# A nanobody against the PTS glucitol/sorbitol transporter subunit IIA

The surface covered by this nanobody was a patch of hydrophobic side chains from strands, loops and helices, interspersed with glutamates. It belonged to the PTS glucitol/sorbitol transporter subunit IIA from Bacillales.

Target: MKSIVTQIGEMALQFEDERVIVFFGPKAPKELRDISIIHESEVAFDGTLLQPNHHLLFGDQVYNITLVGTEAASNFAELGHISVYFSEPPVEILPGAVYVQPYRWPKLELGMTIEIR

Starting nanobody: QLQLVESGGGLVQAGGSLRLSCTASGRAIIMGWFRQGPGKEREFVASISVVSDKTYYADSVKGRFTISRDNAKNTLYLQMNSLKSEDTAVYYCAKSNVIDVRTNGLTEGYVDVWGKGTRVTVSS

This is the structural model for those sequences.
Amino acid sequence: MKSIVTQIGEMALQFEDERVIVFFGPKAPKELRDISIIHESEVAFDGTLLQPNHHLLFGDQVYNITLVGTEAASNFAELGHISVYFSEPPVEILPGAVYVQPYRWPKLELGMTIEIR
Amino acid sequence: QLQLVESGGGLVQAGGSLRLSCTASGRAIIMGWFRQGPGKEREFVASISVVSDKTYYADSVKGRFTISRDNAKNTLYLQMNSLKSEDTAVYYCAKSNVIDVRTNGLTEGYVDVWGKGTRVTVSS
């Protein structure tokens, strides 16, 4: 599954202390675009690859998926939407969350490829 | 360590007013208030998007309660007017950085941080 970063909301990368980045597809509501990385794919979004021990790639930056919230796959398939945490997961995670390691804050740029494999 | 600290609860006469405050450490995408009355389930009261300032209210409080935020102080407020005995509850500040896309608001299952609560008692 591959997509490309097409917009970076003004606040999208300002949650480093909270360790979260929000991703949304092109149908994101206007009020949520400022906090989101907007990405697009030529094919429909497919959330079936959002599984523990699969990988999330931002360009050549590779992250291992450690936990996936119960609604993350369906939200991703419908809207390209996930909230990605670069931290150790708590005992219970929110339904739309995806946790990854390493916890290194990524670099994100317009035109960068996002891949799940 | 992210924390939410409520204040402003107390005893108030029916028909009176009270203002709750909640100070947050760290940033939130959505903040709001829930309440739990005696023998009742915790229920949604109001929420506000930190980004757009869009507000949502439970039907039981519309027109009487106003949620607002002071961005400079990272503080959430709930102005409660025309208070009724059925407003008696422990009021909890809540926040999330994960969006419930079905509601575009704050729902209990999507709250990532809860405050300890502040008690409001409305006497007749």

All structures and effects came from computed models and their comparison, not from measurement. Numbering runs sequentially along each chain, and CDR1 to CDR3 are the nanobody's binding loops.

## I29T + S96N

In CDR1, I29 rested on target F15 and I35, while S96 in CDR3 grazed target L94. Against the starting design, the pair sharply lowered predicted affinity and was dropped. No reliable pose emerged. Threonine may have weakened a hydrophobic contact, but that swap was not tested alone.

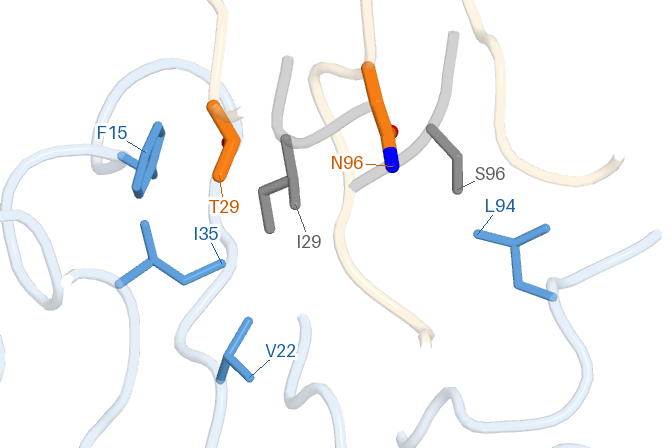
I29T + S96N near target F15, I35 and L94, with old side chains gray, new ones orange and target residues blue. Throughout, dashed lines are the polar contacts of just the one model drawn; the text goes by what most predictions agree on, which may be fewer bonds.

## R27K + Y110Q

R27 in CDR1 hydrogen-bonded to target Q14 and lay against F15 and E18, with a backbone hydrogen bond to the latter. Y110 in CDR3 hydrogen-bonded to target E71 and covered P95. With both swapped, the predicted hold was far looser, and neither was kept. The binder could not be placed confidently, and each swap's share remained unknown.

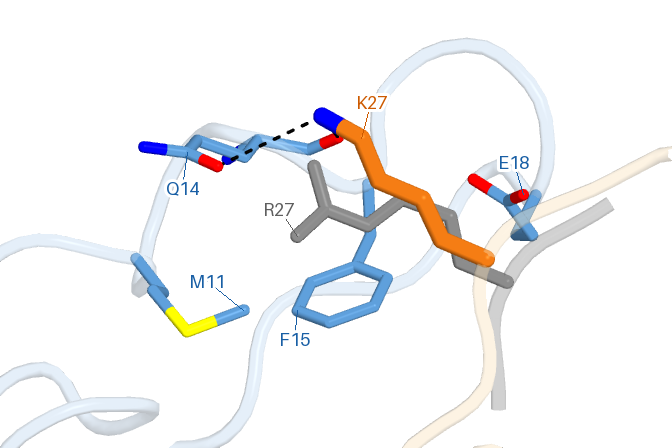
R27K beside target Q14, F15 and E18.

## Y110N

This design changed only the tyrosine that met target E71 and P95. In short, it likely bound far worse, and tyrosine stayed. The pose was uncertain, but asparagine presumably lacked both the reach to the glutamate and a ring to lay against the proline.

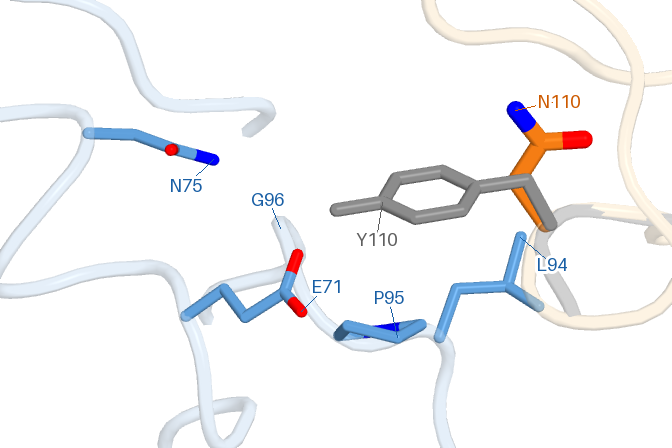
Y110N laid onto the earlier pose, near target E71 and P95.

## I99F

I99 in CDR3 leaned on L32 in a target helix. Relative to the starting design, phenylalanine greatly reduced predicted affinity and was rejected. No dependable pose showed why. Since both residues are hydrophobic, the ring's size or shape was the likelier problem.

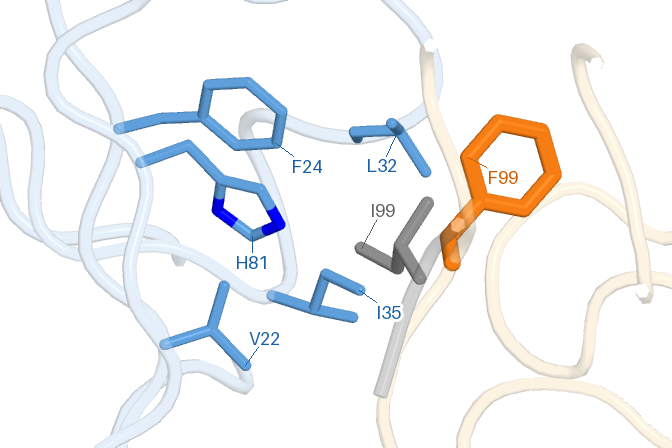
I99F among target F24, L32 and H81.

## N97Y

Tyrosine replaced the CDR3 asparagine that touched V20 on a target strand. The modelled hold became looser, so asparagine remained. The new contacts could not be assigned, though the ring may have been too bulky.

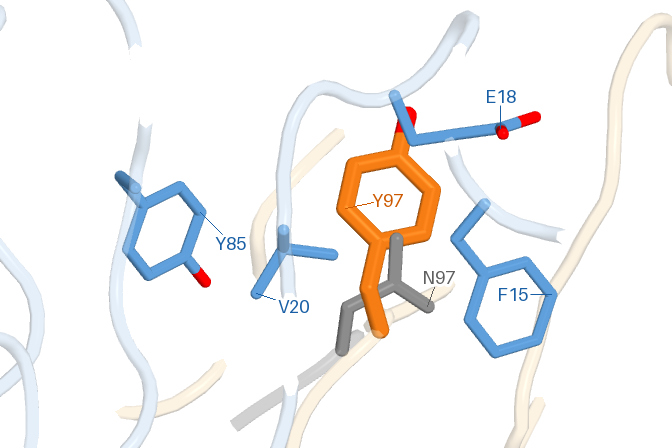
N97Y near target F15, E18, V20 and Y85.

## S96N

The swap of S96, which only brushed target L94, was now made alone. The verdict was likely worse binding, without a trustworthy pose, and the starting design stood. So faint a contact hardly explained the loss; serine may have supported the loop's shape. The larger drop with I29T + S96N suggested that I29T carried its own cost.

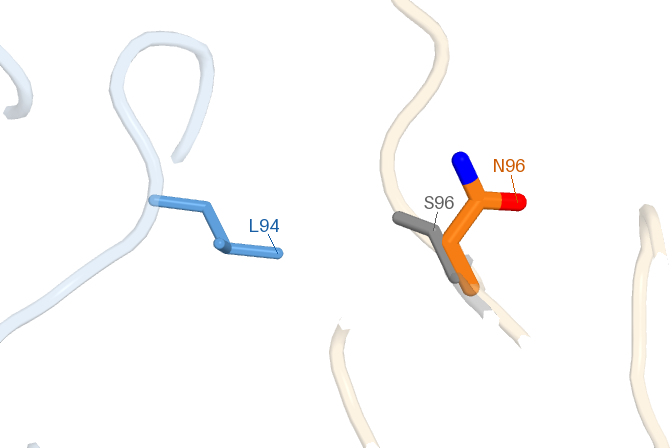
S96N beside target L94.

## S49N

S49 in CDR2 had no consistent contact with the target. With the starting design as the baseline, asparagine raised predicted affinity, giving a new best design so far. N49 hydrogen-bonded to the backbone of target E31, probably thanks to its longer reach. Binder Y56 also gained a hydrogen bond to E31, and binder R27 settled against target Q14.

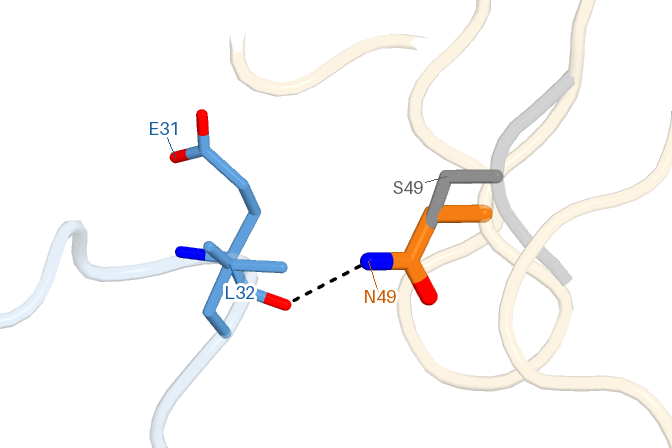
S49N beside target E31 and L32.

## D112E

Near the end of CDR3, D112 lay against target L94. Lengthening it to glutamate made the predicted hold much tighter, and the swap was carried forward with S49N. E112 kept that contact and added a hydrogen bond to target Y85, suggesting that one extra methylene brought the carboxylate within range. Binder N97 gained contact with target F15, while binder Y56 lost its bond to target E31.

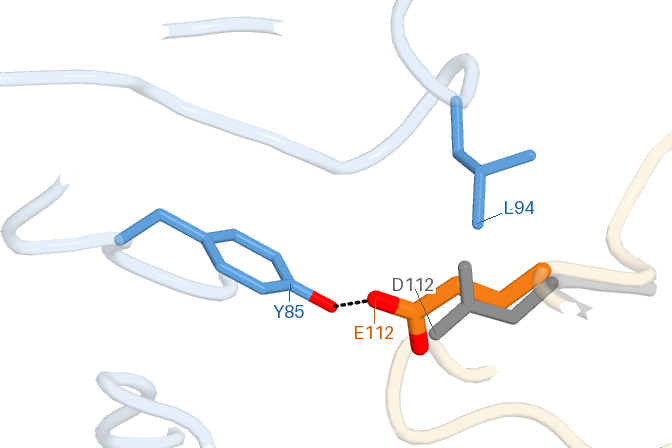
D112E beside target Y85 and L94.

## R102D

In the best design so far, R102 of CDR3 only skimmed target E71. Reversing its charge likely meant worse binding, and arginine was retained. Aspartate found no steady partner and may have been repelled by E71. Binder Y110 lost its hydrogen bond to that glutamate and binder V98 left target S83, although binder Y56 regained its bond to target E31.

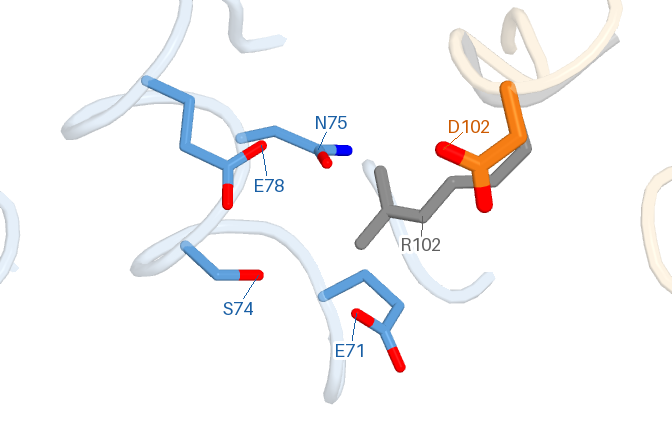
R102D near target E71, N75 and E78.

## N49L + N104W

Binder N49 bonded to the backbone of target E31, while N104 in CDR3 scarcely reached target P29, E31 and L32. Compared with the best design so far, the pair raised predicted affinity, and both joined D112E.

L49 gave up the hydrogen bond and rested on target L32, and W104 spread across target F24, P29, L32 and L79. Binder R27 also gained a hydrogen bond to target Q14, and binder K54 met target E31. Burial of more hydrophobic surface plausibly drove the gain, though this design could not apportion it.

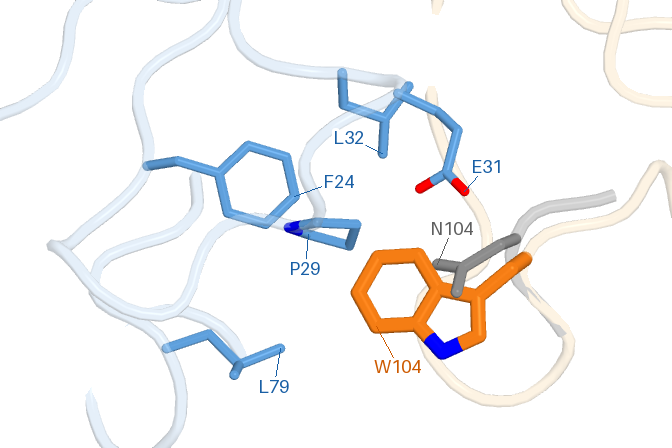
N104W among target F24, P29, L32 and L79.

## N97L

Binder N97, now touching target F15 and V20, became the similarly sized but nonpolar leucine. The computed hold loosened, and the swap was discarded. Leucine kept both contacts and added target E18, but binder R27 lost its hydrogen bond to target Q14, and binder I99 left target H81. A local gain had apparently disturbed its neighbours.

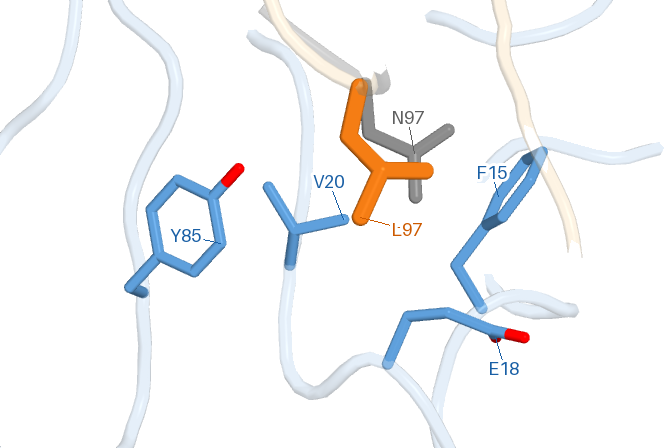
N97L near target F15, E18 and V20.

## R102H

By this stage, binder R102 formed a salt bridge with target E71 and a hydrogen bond to N75. Histidine likely left binding about the same and was not adopted. It barely reached either partner, implying that those bonds contributed little. Aspartate's earlier penalty therefore probably reflected added negative charge more than the loss of arginine.

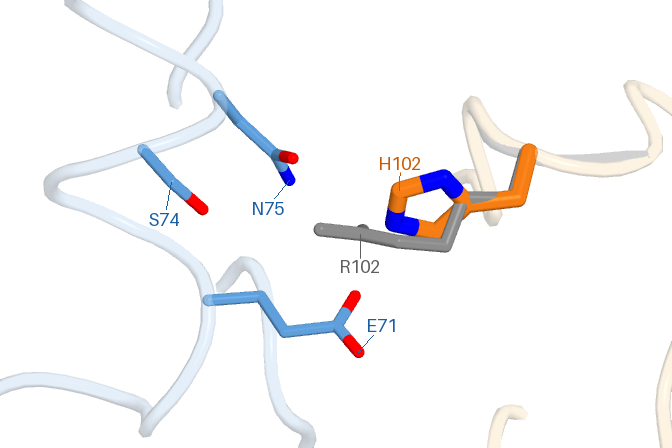
R102H near target E71, S74 and N75.

## V98S + E112G

In CDR3, V98 nestled against target Y85, L94 and G96, while E112 bonded to Y85 and touched L94. Against the best design so far, trimming both cut predicted affinity steeply, and neither swap survived. S98 retained only L94, which G112 merely grazed, and binder R27, S52 and N97 lost contacts too. Releasing target Y85 from both positions was a plausible cause.

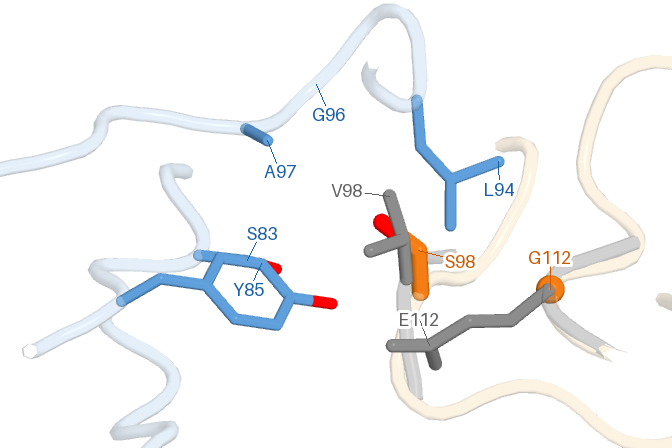
V98S + E112G near target Y85, L94 and G96.

## N97V

Valine replaced the binder asparagine lying on target F15 and V20. The predicted hold was far looser, so N97 stayed. Valine touched target E18, V20 and Y85 but missed F15, while binder V98 and I99 lost target G96 and H81, respectively. Branching close to the backbone may have distorted this stretch of CDR3.

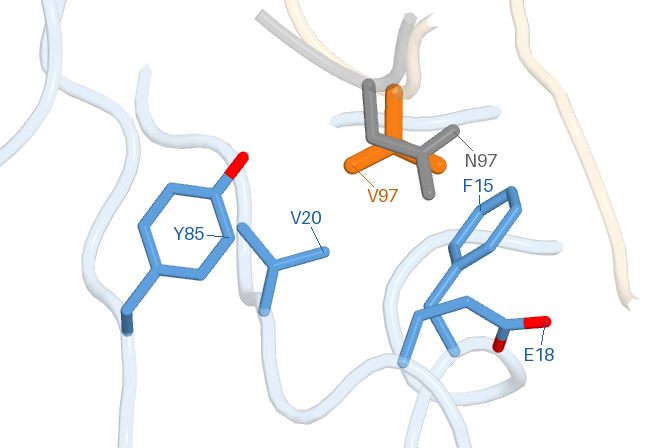
N97V near target F15, E18, V20 and Y85.

## G109I + E112M

G109 in CDR3 lightly touched target L94 and P95, and binder E112 engaged target Y85 and L94. The upshot of swapping both was likely much worse binding, and the design was set aside. No convincing pose remained. Methionine could not be expected to replace the carboxylate's hydrogen bond, and isoleucine may have crowded the loop, but the effects were inseparable.

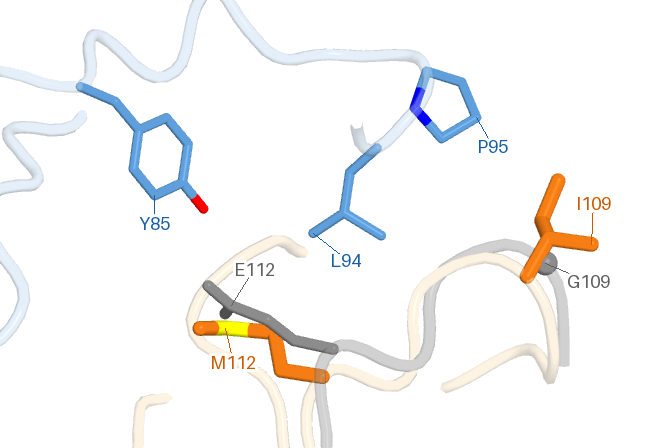
G109I + E112M near target Y85, L94 and P95.

## W104A

Binder W104 covered target F24, P29, L32 and L79. With the best design so far as the baseline, alanine lowered predicted affinity, and tryptophan was kept. A104 made no steady contact, although binder L49 picked up target E31 and binder V98 regained target S83. This single swap supported a contribution from the tryptophan ring itself.

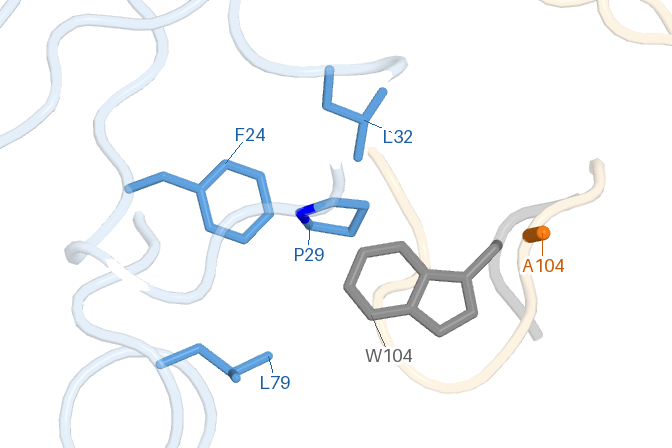
W104A among target F24, P29, L32 and L79.

## S96T + N97S

Binder S96 brushed target L94, and its neighbour N97 sat against target F15 and V20. Changing both loosened the expected hold, and neither was carried forward. T96 still only brushed L94, while S97 traded the packing for a backbone hydrogen bond to target S83. Binder R27 lost contacts with target Q14 and binder R102 its bond to target N75, hinting at a wider shift.

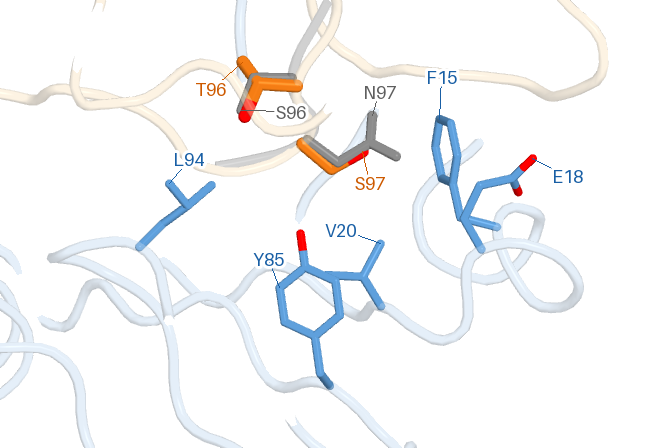
S96T + N97S near target F15, V20 and L94.

## The final design and the target's preferences

The best design overall carried S49L + N104W + D112E. It was predicted to bind far better than the start, with a confidently modelled interface.

Final nanobody: QLQLVESGGGLVQAGGSLRLSCTASGRAIIMGWFRQGPGKEREFVASILVVSDKTYYADSVKGRFTISRDNAKNTLYLQMNSLKSEDTAVYYCAKSNVIDVRTWGLTEGYVEVWGKGTRVTVSS

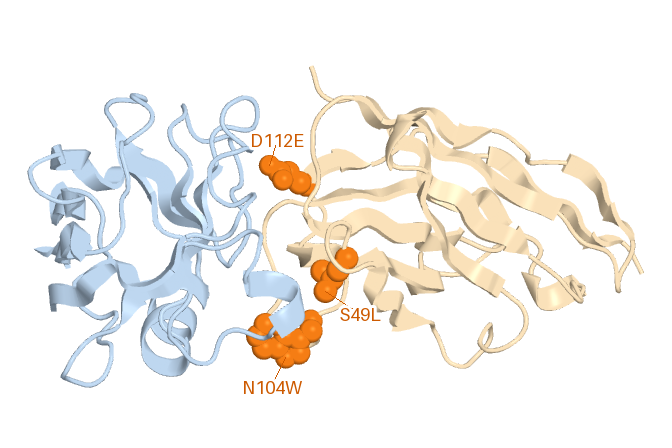
The final complex, with the target pale blue, the binder pale orange and the side chains of S49L + N104W + D112E as orange spheres.

The predictions favored a hydrophobic interface built mainly from CDR3: V98 against target Y85 and L94, with I99, V101 and a large aromatic at 104 around target F24. Binder I29, V51 and L49 extended that cover, although leucine's own contribution was never isolated. Among polar groups, they favored those with enough reach, namely glutamate at 112 for target Y85, tyrosine at 110 for target E71 and, less certainly, arginine at 27 for target Q14.

The models preferred asparagine at binder position 97 to every replacement tried, and serine to asparagine at 96. Position 102 tolerated histidine. The changes to avoid were an acid at 102, a phenyl ring at 99, smaller residues at 104 or 110, and trimming 98 and 112 together.